Student: The target is a molybdopterin-binding protein from Clostridium: MYKACVIVISDKGYTGEEEDIMGKYLVDLLRKNKFDITAYTIVPEIKDIFKRFLIKCCDEYGVELVVTVNSNSLGREVDDGISIFDEGMTIFKERLDLINKKNLDLGVRGETLIVNVDNTEEIEIDIVKEAIKSIKE

The starting binder is a nanobody, numbered sequentially along its chain: DVQLVESGGGVVQPGGSLRLSCVASGYTFSSYLMGWYRQAPGKEREKVAHIFDDGRTDYADSAKGRFTISRDESKNTVYLQMNSLRPEDTAAYYCRALDYDSREHYWGQGTLVTVSS

Where do they meet?

Tutor: The site spans the target's helical residues D11 to T15, I49, R52 and F53, strand residues Y40 to I42, and loop residues E17 and P44 to I46. The nanobody mainly uses CDR2 and CDR3. All structures and effects here are computed, and none comes from a binding measurement.

Student: What does the binder swap D58S do in CDR2?

Tutor: Predicted affinity holds steady. D58 sits near the target's E17, also negative. Serine removes that pairing but finds no lasting partner, so the repulsion seems to cost little.

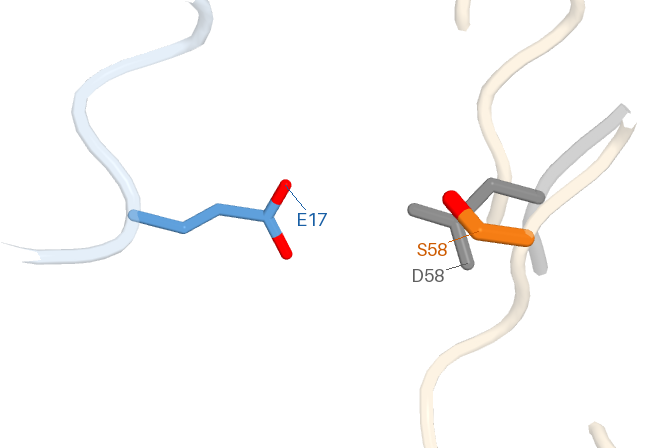
D58S near target E17, with the old side chain gray, the new one orange and the target blue. These views use one predicted model apiece and draw its polar contacts as dashes; some don't hold up in repeat predictions, and the text doesn't count them.

Student: And D101M, in CDR3?

Tutor: There is no real predicted change. A salt bridge to the target's R52 gives way to nonpolar contact with its F53, perhaps an even trade.

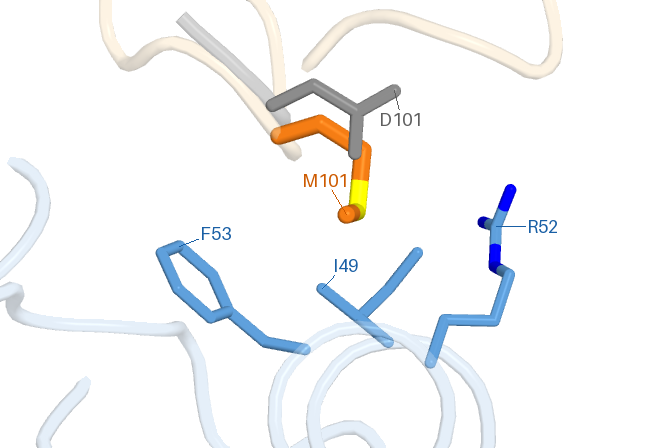
D101M with target I49, R52 and F53.

Student: What about D99N in the same loop?

Tutor: The prediction stays level. Both residues hydrogen-bond to the target's Y14 through their backbone, which needs no side-chain charge.

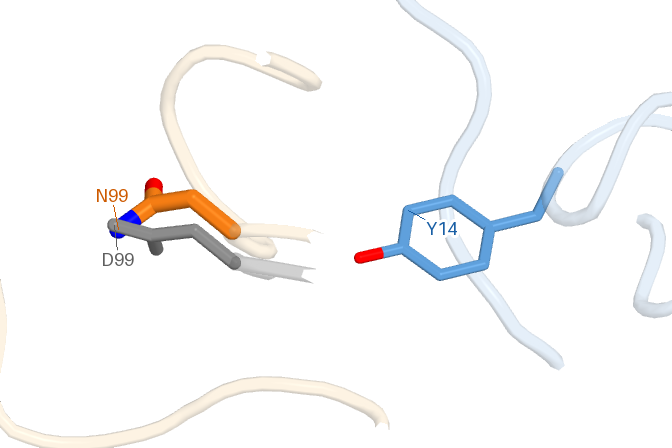
D99N with target Y14.

Student: Next door, L98T?

Tutor: That brings a large predicted loss. Leucine rests against the target's Y14 and makes a backbone hydrogen bond to it. With threonine, the binder has no reliable placement. A shorter, more polar side chain may cover the ring too poorly.

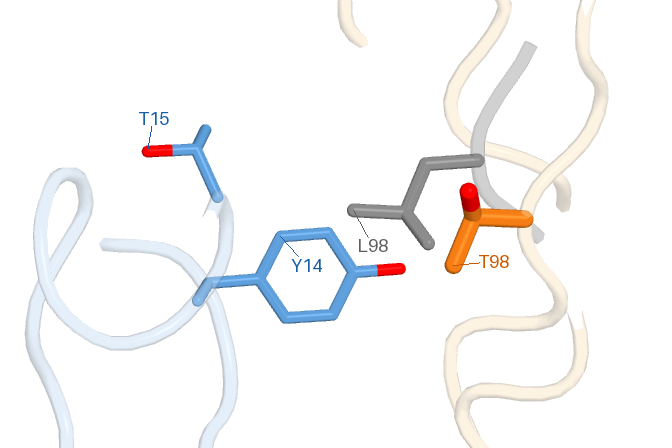
L98T with target Y14 and T15.

Student: And L98M?

Tutor: Predicted affinity is about the same. The backbone bond goes, but methionine still lies against target Y14, suggesting that the nonpolar contact matters more.

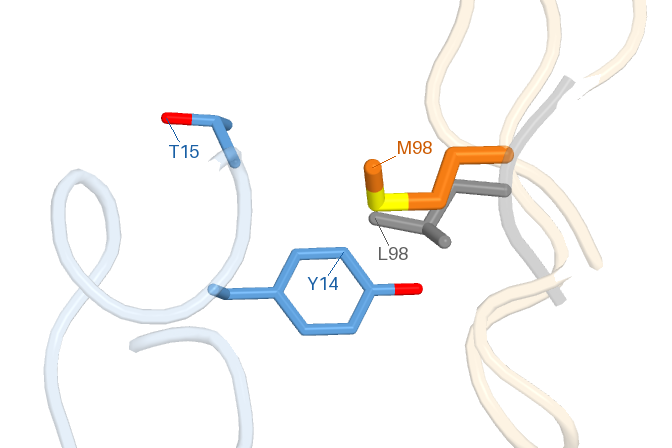
L98M with target Y14 and T15.

Student: How does D58R fare?

Tutor: It is a far poorer predicted binder. Arginine might seem a natural partner for target E17, yet no dependable bound arrangement emerges. Its bulk, or its charge near the target's K12, could be responsible.

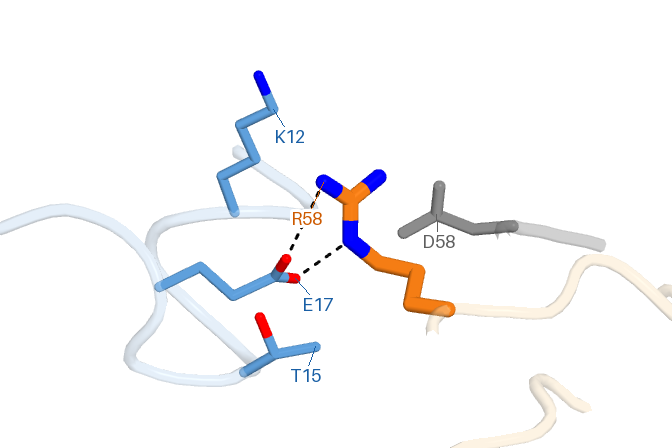
D58R with target K12, T15 and E17.

Student: What about D58N?

Tutor: It makes no appreciable predicted difference. Neutral asparagine only grazes target E17, and again removing the charge earns nothing.

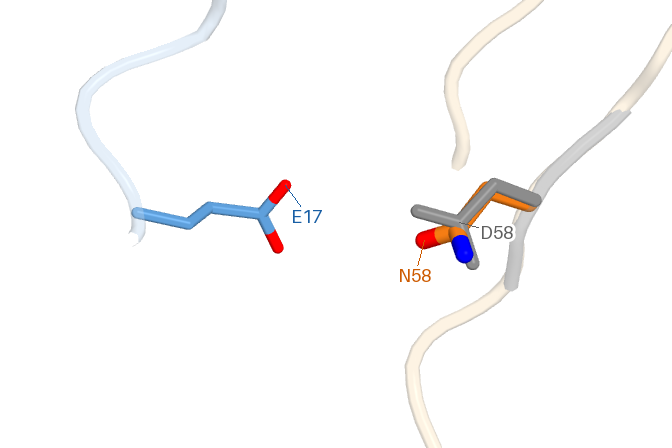
D58N with target E17.

Student: And D58Q together with D99E?

Tutor: Predicted affinity hardly moves. Q58 hydrogen-bonds to the target's D11, and E99 keeps the backbone bond to its Y14. The starting sequence is still the working design.

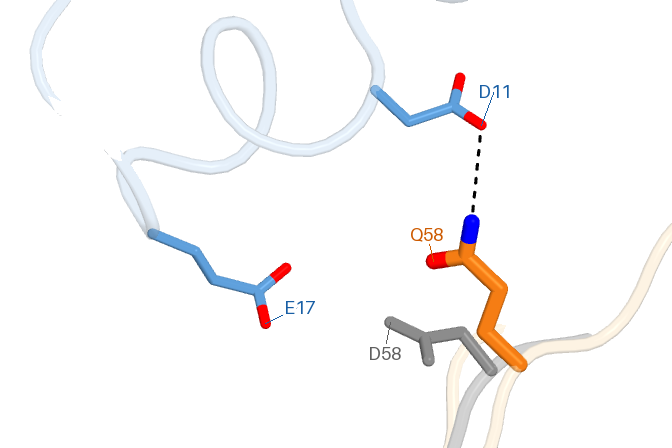
D58Q with target D11 and E17.

Student: What happens with F52L in CDR2 plus Y100W in CDR3?

Tutor: Predicted affinity falls sharply. The binder's F52 lies against target D11, P44 and I46, while its Y100 touches Y14, P44, I46 and I49 and bonds to Y14 through the backbone. This variant cannot be placed with confidence. Shrinking one residue and enlarging the other may spoil the fit over this largely nonpolar patch, but either swap could be responsible.

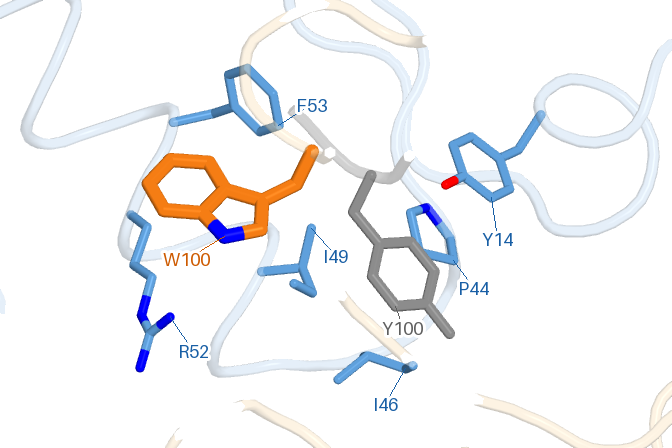
Y100W with target Y14, P44, I46, I49, R52 and F53.

Student: And D53T, in CDR2?

Tutor: It gives a predicted gain and becomes the working design. Both residues merely brush the target's I46, so contacts don't explain it. Possibly an uncharged residue is easier to hold beside that hydrophobic side chain.

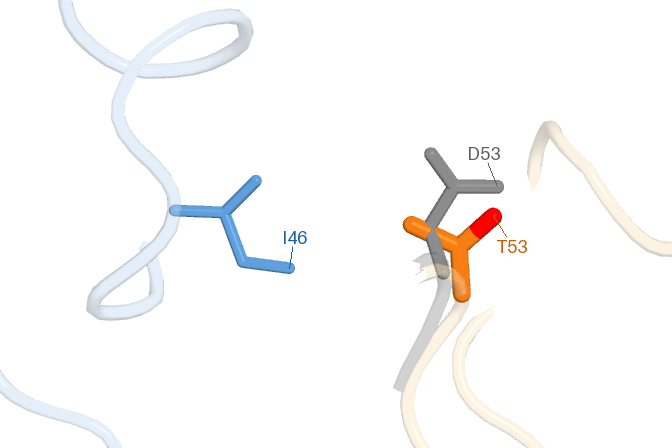
D53T with target I46.

Student: On that background, what about F52N with D101R?

Tutor: The predicted loss is large, and the binder's position becomes uncertain. The binder's F52 ring gives way to a small polar group, and arginine replaces the aspartate that paired with the target's positive R52. Either could hurt, and this variant cannot separate them.

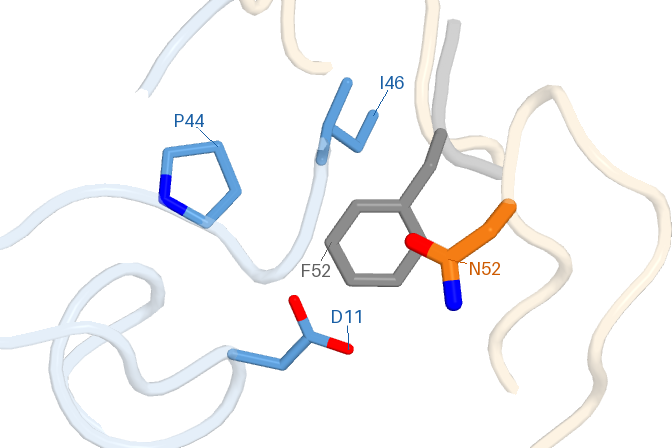
F52N with target D11, P44 and I46.

Student: What does R103L do in CDR3?

Tutor: Predicted affinity falls. In the working design, R103 hydrogen-bonds to the backbone of target G13 and Y14 and leans on Y14 and I42. Leucine only skims Y14 and T41, probably because it lacks arginine's reach and hydrogen-bond donors.

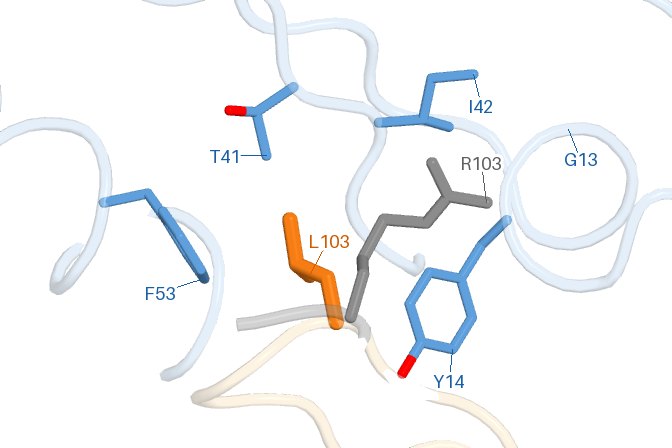
R103L with target G13, Y14, T41, I42 and F53.

Student: And T53I?

Tutor: This is a better predicted binder, and the new working design. Threonine brushes target I46, while isoleucine also brushes I49. Such light contacts explain little, though the progression from aspartate to threonine to isoleucine suggests that nonpolar character suits this spot.

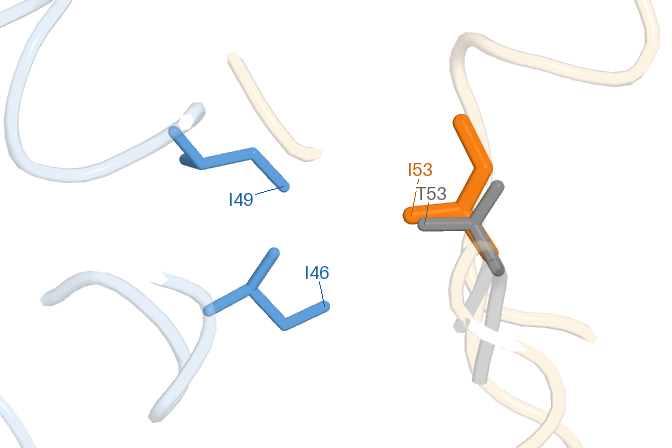
T53I with target I46 and I49.

Student: What about D58H with L98M?

Tutor: Predicted affinity drops steeply. H58 leaves target E17 for D11, and M98 touches Y14 and T15 without the backbone bond. L98M alone is neutral in the starting sequence, which casts suspicion on histidine, but the combination or the changed background could also matter.

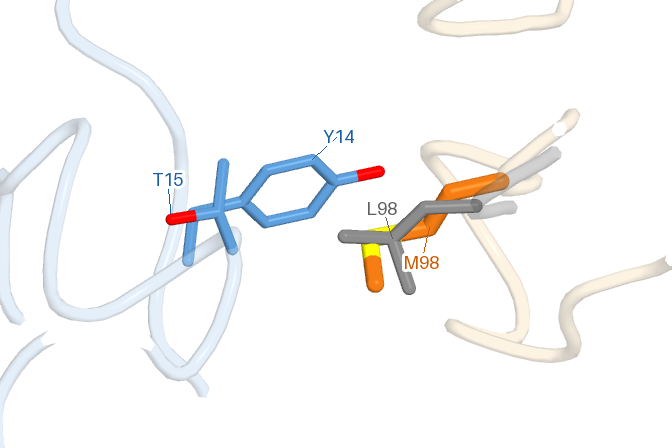
L98M with target Y14 and T15.

Student: And Y100I?

Tutor: The prediction is essentially unchanged. Isoleucine keeps the backbone bond to target Y14 and the contacts with Y14, P44 and I49. Both it and the binder's F52 lose touch with target I46, while the binder's I53 settles against I49. An aromatic ring appears unnecessary at 100.

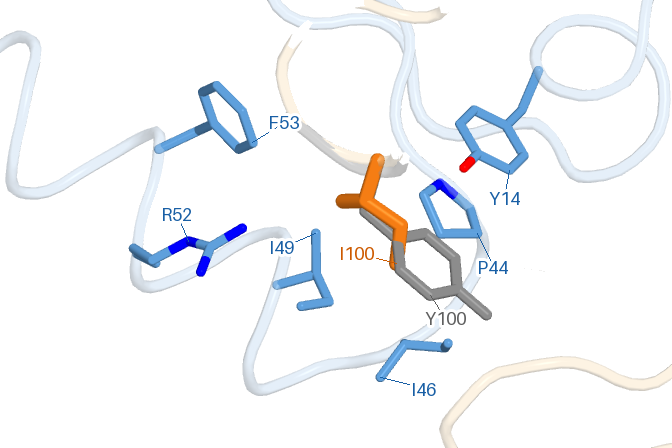
Y100I with target Y14, P44, I46, I49, R52 and F53.

Student: How about L98F?

Tutor: The result is a predicted loss. Phenylalanine meets target Y14 and T15 and drops the backbone bond, while the binder's R103 gains contact with target T41. Methionine loses that bond harmlessly on its own, so the larger, rigid ring may be the problem.

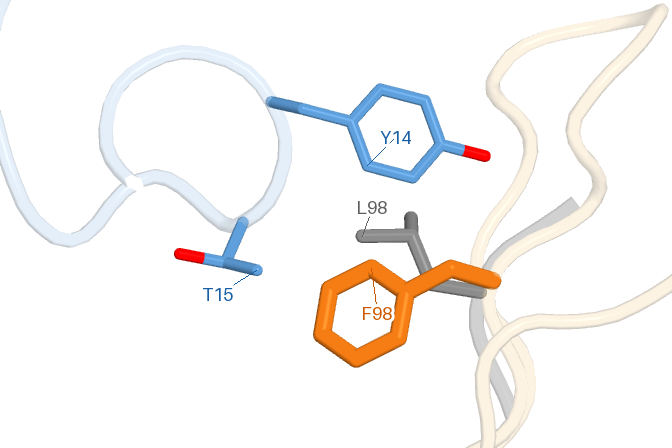
L98F with target Y14 and T15.

Student: What about D99Y with Y100Q?

Tutor: Predicted affinity rises, making this the working design. Both positions lose their backbone bonds to target Y14 and now touch it only lightly, and Q100 gives up tyrosine's nonpolar contacts while grazing target F53. The binder's L33 also leaves Y14, L98 loses its backbone bond, and R103 leaves target I42. But the binder's Y32, in CDR1, now lies against target Y14 and I49 and hydrogen-bonds to R52. That rearrangement may explain the gain, which neither swap can claim alone.

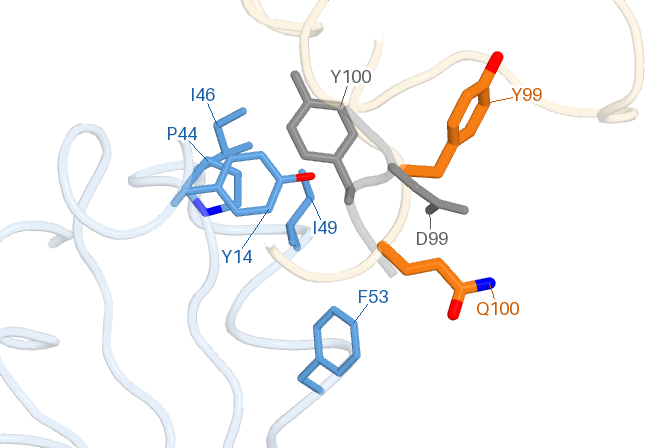
Y100Q and D99Y with target Y14, P44, I46, I49 and F53.

Student: Which design comes out best overall?

Tutor: That one, carrying D53I, D99Y and Y100Q: DVQLVESGGGVVQPGGSLRLSCVASGYTFSSYLMGWYRQAPGKEREKVAHIFIDGRTDYADSAKGRFTISRDESKNTVYLQMNSLRPEDTAAYYCRALYQDSREHYWGQGTLVTVSS

It is a far better predicted binder than the start, though its modelled interface is only moderately confident.

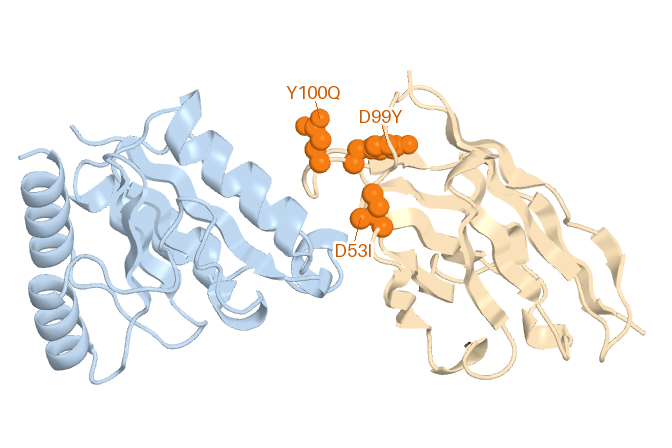
The final complex, with the target pale blue, the binder pale orange and side chains differing from the start as orange spheres.

Student: So what does this target want from a binder?

Tutor: The predictions favor covering the target's Y14 and the nonpolar patch of P44, I46 and I49. In the best design, the binder's Y32, L98 and S102 meet Y14, Y32 also reaches P44 and I49, and F52 lies against P44. Position 98 seems to need a medium-sized nonpolar side chain, and 53 does best with isoleucine. Y99 and Q100 are favored as a pair.

Around that center, the binder's R56 pairs with target D11, K47 with E17 and D58 with K12, while R96 and R103 hydrogen-bond to the target's backbone. Of these, only 58 and 103 are varied: 58 tolerates serine, asparagine or glutamine, and 103 prefers arginine to leucine.

The predictions argue against threonine or phenylalanine at 98 and arginine at 58. Histidine at 58 and replacements for the binder's F52 also call for caution, although their large predicted losses come only alongside other swaps.